Designing a nanobody against a bacterial HNH endonuclease

The target was a bacterial HNH endonuclease: MAKGYKANKERQEDIGTFGKAIGKRAGFKCEWCESKEDLRVWDHQPDLPPAMETLAMLCRQCRELADDRKADANELRSIRNALWSDIPAVAEGAAKVLAQCKESWVRDAIEQSFIDESLKAELLARSQIWK

The starting nanobody, numbered sequentially along its chain: QVQLVESGGGLVQAGGSLRLSCAASGLTSSITTRGWFRQAPGKEREFVAAIKRKGKTNYADSVKGRFTISRDNSKNTQYLQMNSLKPEDTAVYYCAAKLEGSRPDPDNPFYWGQGTQVTVSS

Predicted starting complex, target first:
Amino acid sequence: MAKGYKANKERQEDIGTFGKAIGKRAGFKCEWCESKEDLRVWDHQPDLPPAMETLAMLCRQCRELADDRKADANELRSIRNALWSDIPAVAEGAAKVLAQCKESWVRDAIEQSFIDESLKAELLARSQIWK
Amino acid sequence: QVQLVESGGGLVQAGGSLRLSCAASGLTSSITTRGWFRQAPGKEREFVAAIKRKGKTNYADSVKGRFTISRDNSKNTQYLQMNSLKPEDTAVYYCAAKLEGSRPDPDNPFYWGQGTQVTVSS
Repeated sequence: MAKGYKANKERQEDIGTFGKAIGKRAGFKCEWCESKEDLRVWDHQPDLPPAMETLAMLCRQCRELADDRKADANELRSIRNALWSDIPAVAEGAAKVLAQCKESWVRDAIEQSFIDESLKAELLARSQIWK
Repeated sequence: QVQLVESGGGLVQAGGSLRLSCAASGLTSSITTRGWFRQAPGKEREFVAAIKRKGKTNYADSVKGRFTISRDNSKNTQYLQMNSLKPEDTAVYYCAAKLEGSRPDPDNPFYWGQGTQVTVSS
């Protein structure tokens, strides 16, 4: 397991060095819902060194969803296409938000995605009731 | 930005095999994911199989072990080998492709072919 990043200040500075590259990759839109409002770099894997694959550009609404705010149906539909992203922070982060909804279309979307297999298994675990 | 044309559909007896082909043209070097979906009458379109540019595959549970997706990058063609066919496999099969940086509209990540009918008789 990679050594955790030591100081929050040093980590934020390191993340800052990615800002332009992440912005360009994202087309200056939220990589989950494509909103252009209040975009900031979001850190999917805080225990790993920051990288293009562990960072995503997210709007405020999607950062709140990543911080466990409950999504409504329209928000879930708006981020569904993120599951097809080749960027782990984008696809895996979206999958975790989508998994709070137990509709069959969400289960199907996660199953069909190419996200990490152990994460997929965790999100689709038998203890969760899917409709 | 890509055009997809399916072929190989038809009528086959249960237990039989069929191979679908899909030729791609246009911005084929930008394709990151190739897939097959199907739609039976009165049902929603459902995922069948997908293959990423680097070769990782994924299958619907209902077809695992019976269907195999593959591609030939030199011919810009993807295939679906369907073995041990069952009447419930009867559907229109659609070829799909996801491109990097391009899509047919903001809410649709896939380009689609016209579809090819597969009918499995009992």

All structures and binding effects described here were computed, and none was measured in a laboratory.

The first step combined T32F in CDR1 with N108D in CDR3. The binder's Thr32 grazed the target's Asp86, while Asn108 had no consistent partner. Predicted binding was greatly reduced. The variant could not be placed reliably, so neither mutation could be singled out.

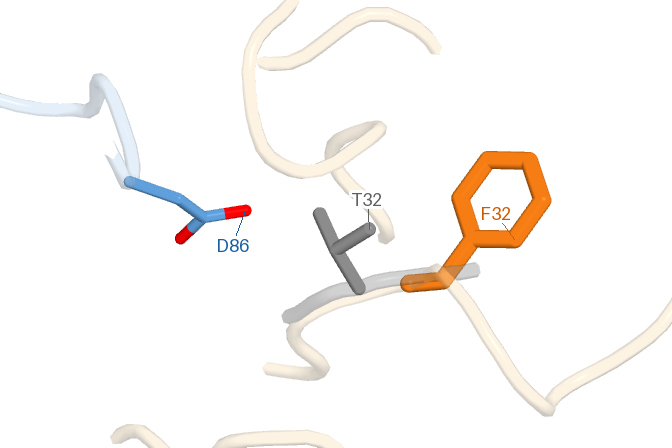
T32F near Asp86, overlaid on the earlier pose, with the old side chain gray, the new one orange and target residues blue. Here and below, any dashes link polar atoms that lie close in one sampled model; some don't hold up in repeat predictions, and the text doesn't count them.

Next came T57Y in CDR2, where threonine brushed the target's Phe114, and F110P in CDR3, where phenylalanine rested on the target's Trp84. The calculation strongly disfavored the pair and settled on no dependable pose. Losing the aromatic ring against Trp84 may have contributed.

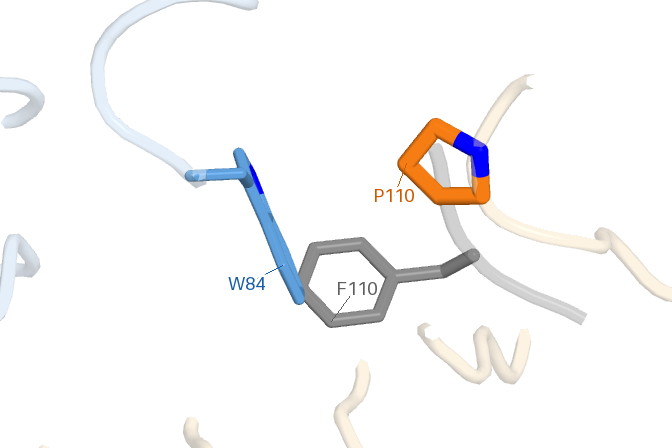
F110P beside the target's Trp84.

K52N and S102N followed. In CDR2, Lys52 formed a salt bridge with the target's Asp86 and lay against Phe114; Ser102 in CDR3 had no steady contact. Predicted binding improved, and this became the working design. Asn52 kept the Phe114 contact, Asn102 found no partner, and the binder's Thr33 and Arg103 now leaned on Trp84 and Glu34, respectively. The salt bridge seemed dispensable, and a shorter side chain may have let the surfaces fit more closely.

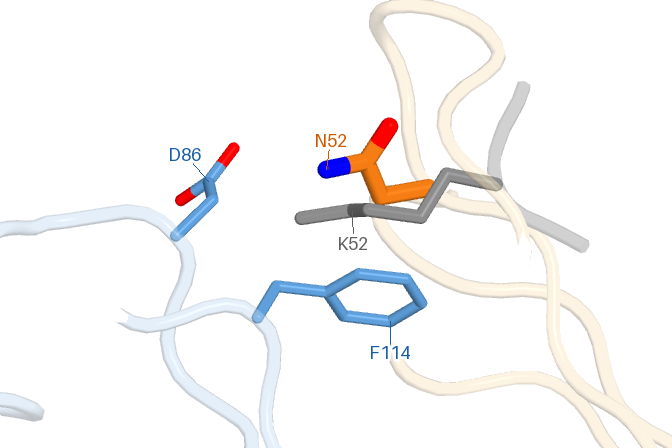
K52N with the target's Asp86 and Phe114.

A50I and P109I altered two residues touching the target's Trp84. Ala50 in CDR2 also met Phe114, and Pro109 in CDR3 met Asn81. The variant scored far below the working design and lacked a reliable pose. Isoleucine may have been too bulky at either site.

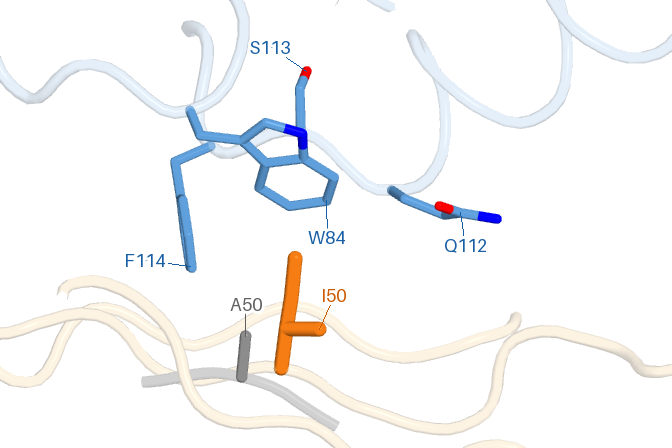
A50I among the target's Trp84, Gln112, Ser113 and Phe114.

R53W and D107S replaced a CDR2 arginine that grazed Asp86 and a CDR3 aspartate whose backbone hydrogen-bonded to the target's Arg80 and Asn81. Predicted binding was much weaker. The binder shifted, with Trp53 bonding to Asp86 and Glu100 to the target's Ser85 and Asp86 backbone, while Ser107 only skimmed Glu34. The new bonds apparently did not compensate for the lost ones.

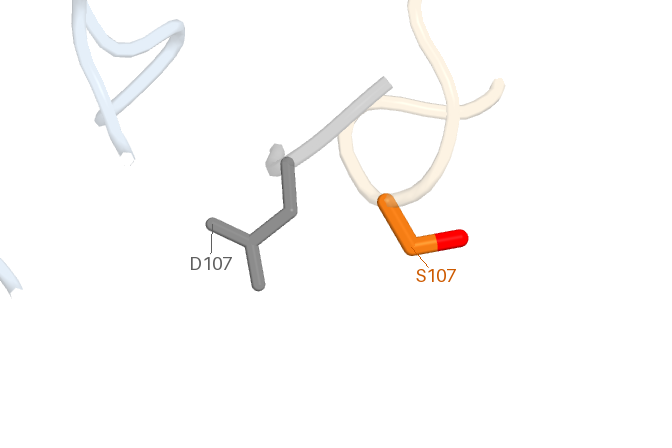
D107S, with the old binder overlaid on the new pose and no target residue near enough to draw.

The next step made T33V, K98L and P109T. Thr33 in CDR1 and Lys98 and Pro109 in CDR3 all lay against the target's Trp84, with Pro109 also touching Asn81. The result was expected to be a stronger binder and became the working design. In a shifted pose, Val33 reached both Trp84 and Phe114, Leu98 stayed on Trp84, and Thr109 hydrogen-bonded to Asn81. The binder's Lys54 settled against Asp86, Asn58 gained a bond to the Glu111 backbone, and Lys56 traded a salt bridge with Glu117 for a bond to the Phe114 backbone. Nonpolar side chains plausibly suited the aromatic patch, and a hydroxyl suited Asn81, though the credit could not be divided.

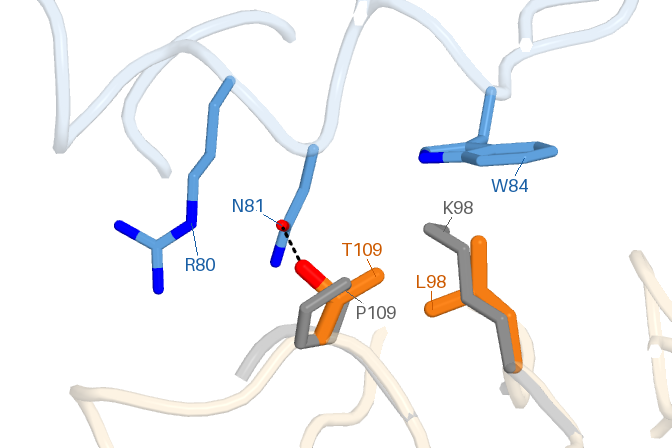
P109T and K98L with the target's Arg80, Asn81 and Trp84, the old binder overlaid on the new pose.

V33F and A50G enlarged the valine touching Trp84 and Phe114 and trimmed the alanine touching Phe114. Predicted binding fell sharply. Phe33 still met both rings, but Gly50 hardly reached Phe114, and the binder's Asn58 lost its bond to the Ser113 backbone. The larger ring probably could not substitute for the alanine's snug fit.

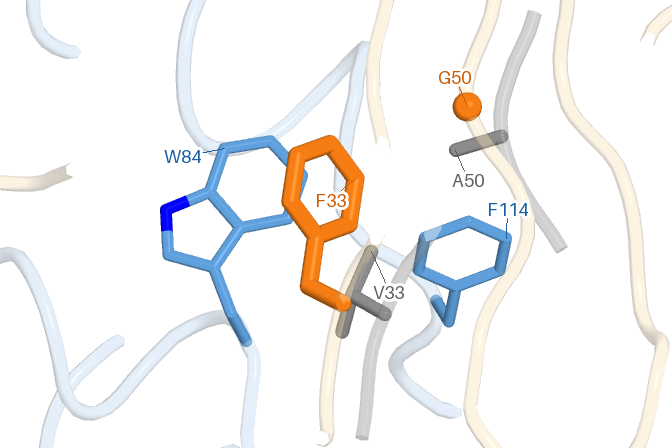
V33F and A50G beside the target's Trp84 and Phe114.

G101N and F110I both lay in CDR3, where Gly101 brushed the target's Lys29 and Phe110 rested on Trp84. This variant was strongly disfavored by the calculation, with no trustworthy pose. Hydrophobicity alone may not have sufficed at position 110, or the loop may have needed glycine's flexibility.

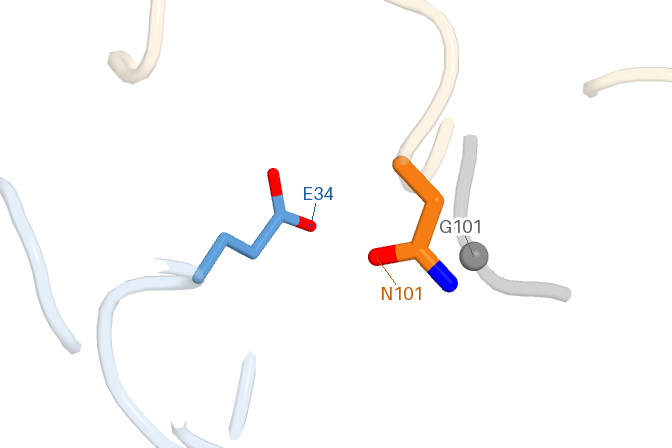
G101N near the target's Glu34.

N52A, T57I and D107T came together. Asn52 lay against Phe114, Thr57 grazed it, and the backbone of Asp107 bonded to the target's Arg80. Predicted binding was reduced. All those contacts survived, leaving the decline unexplained.

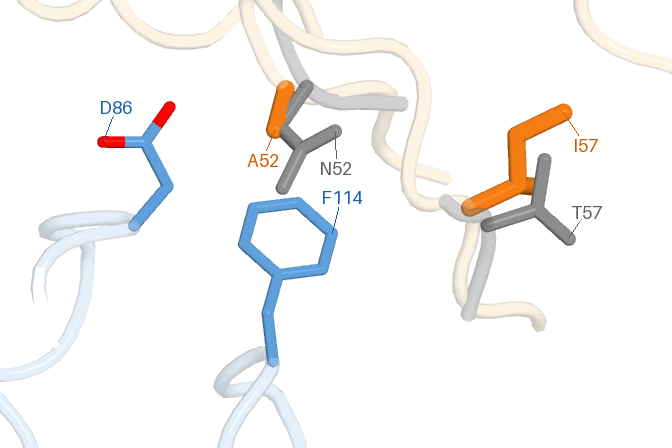
N52A and T57I with the target's Asp86 and Phe114.

Then came N52I, N58Q and T109S. Asn52 and Asn58 in CDR2 both touched Phe114, Asn58 also hydrogen-bonded to the target backbone at Glu111, Gln112 and Ser113, and Thr109 bonded to Asn81. The variant was expected to be a much weaker binder. Ile52 met Asp86 and Phe114, and Ser109 held Asn81, but Gln58 kept only the Ser113 bond. The binder's Val33 also left Phe114, and Lys56 lost its bond there. Glutamine's extra length may have put its amide out of register with the target loop.

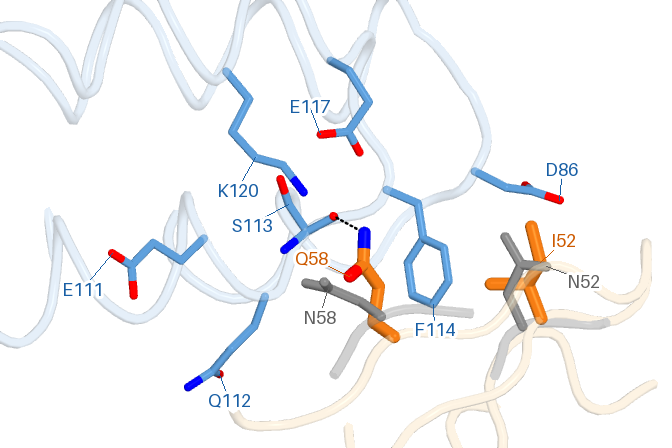
N58Q and N52I with the target's Asp86, Glu111 to Phe114, Glu117 and Lys120.

N52I was also tried with G101W and R103D. Asn52 touched Phe114, Gly101 skimmed Lys29, and Arg103 in CDR3 sat near the target's Arg80, a like charge. The design scored far below the working design and could not be positioned with confidence. Any benefit from reversing the charge may have been outweighed by added bulk elsewhere.

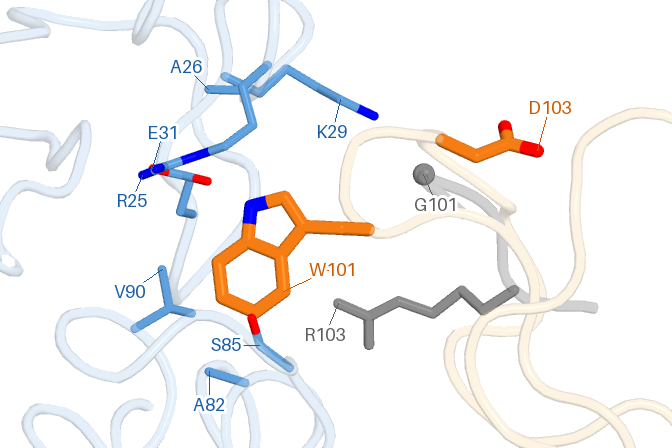
G101W and R103D overlaid on the earlier pose, near target residues including Arg25, Lys29, Glu31 and Ser85.

T57Q and R103K changed the threonine grazing Phe114 and the arginine near Arg80. Predicted binding was essentially unchanged, and the working design stayed. Gln57 still only grazed Phe114, while Lys103 left Arg80 and brushed Glu34 and Asn81. Such light contacts presumably added little.

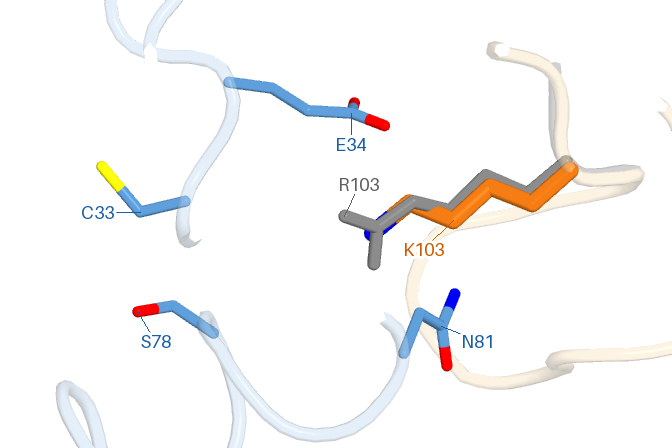
R103K with the target's Cys33, Glu34, Ser78 and Asn81.

R34Y and R103G replaced the binder's Arg34 in CDR1, which had no lasting target contact, and the arginine near Arg80. Predicted binding was stronger, and both mutations entered the working design. Tyr34 made no steady contact, and Gly103 just brushed Asn81. Removing positive charge near Arg80 may have helped, although an indirect effect of Tyr34 was also possible.

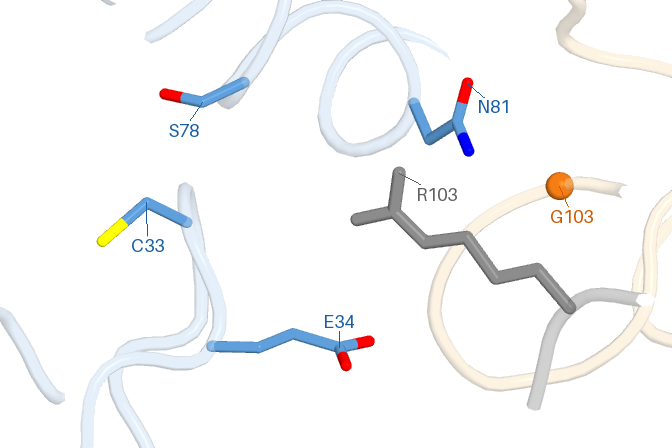
R103G with the target's Cys33, Glu34, Ser78 and Asn81.

V33I and K54S altered the valine against Trp84 and Phe114 and the CDR2 lysine against Asp86. The calculation heavily disfavored this combination. Ile33 kept both contacts and Thr109 gained one with Trp84, but Ser54 lost touch with the target. Either the missing lysine beside an acidic residue or crowding at position 33 could have been responsible.

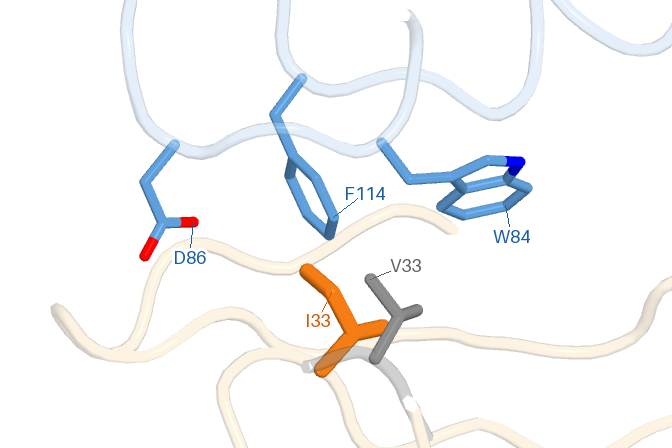
V33I with the target's Trp84, Asp86 and Phe114.

N58T and P106A changed the asparagine bonded to the target's Glu111 to Ser113 backbone and a CDR3 proline skimming Arg77 and Arg80. Predicted binding was weaker. Thr58 stayed on Phe114 but bonded only to Gln112. A new backbone bond from Ala106 to Arg80 and a salt bridge from Lys54 to Asp86 apparently did not replace the amide's grip.

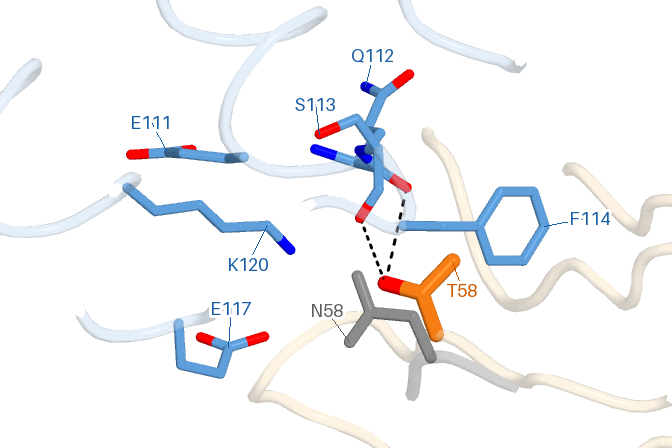
N58T with the target's Glu111 to Phe114, Glu117 and Lys120.

N52T, L98V and F110Y involved the asparagine on Phe114 and the leucine and phenylalanine on Trp84. Predicted binding was greatly reduced. Each replacement kept its aromatic partner, Tyr110 added a hydrogen bond to Gln112, and Asn102 bonded to the target's Ser78 backbone, while Asn58 lost its Glu111 bond. These contacts did not clearly account for so large a drop.

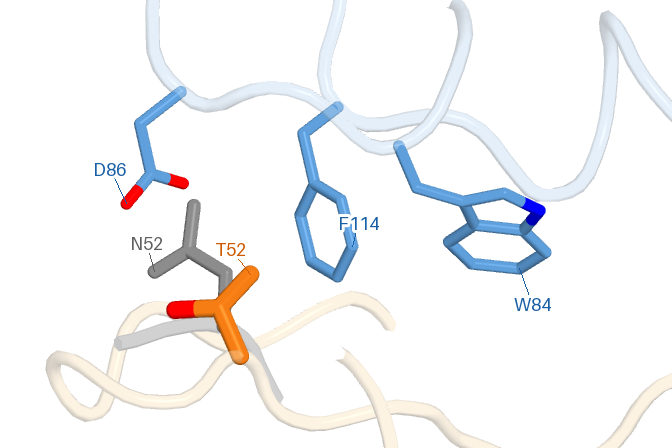
N52T with the target's Trp84, Asp86 and Phe114.

K54N, G103D and D105S were made together. Lys54 lay against Asp86, Gly103 brushed Asn81, and Asp105 in CDR3 had no consistent partner. The variant scored far below the working design. Asn54 only grazed Asp86, neither CDR3 replacement engaged the target, and the binder's Asp107 lost its backbone bond to Arg80. Losing the long, positive side chain beside Asp86 may again have been costly.

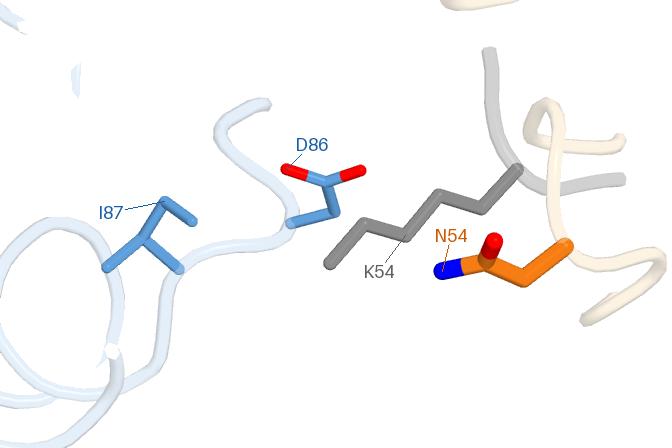
K54N with the target's Asp86 and Ile87.

The best design carried T33V, R34Y, K52N, K98L, S102N, R103G and P109T. It had a confidently modelled interface and was expected to be a much stronger binder than the start.

Its sequence was: QVQLVESGGGLVQAGGSLRLSCAASGLTSSITVYGWFRQAPGKEREFVAAINRKGKTNYADSVKGRFTISRDNSKNTQYLQMNSLKPEDTAVYYCAALLEGNGPDPDNTFYWGQGTQVTVSS

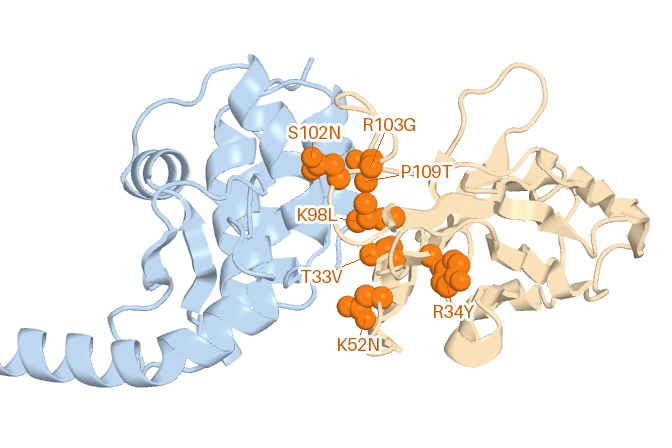
The final complex, with the target pale blue, the binder pale orange and side chains that differ from the start as orange spheres.

The predictions favored a binder fitted closely around the target's Trp84 and Phe114. Leu98 and Phe110 covered Trp84, compact Val33 touched both rings, and small Ala50 and the amides Asn52 and Asn58 met Phe114. Asn58 also held the backbone from Glu111 to Ser113, which longer or shorter replacements did less fully, while Lys56 bonded to the Phe114 backbone and framework Phe47 rested on Gln112. Around this core, the calculation favored positive Arg53 and Lys54 beside Asp86, the Thr109 hydroxyl at Asn81, and Asp107, which paired with Arg77 and bonded through its backbone to Arg80.

The predictions argued against side chains larger than valine at 33, replacing Gly101, any charge in place of Gly103, and giving up Ala50, Asn52, Lys54, Asn58 or Phe110. Since every step combined mutations, these preferences were inferences, firmest where different replacements pointed the same way.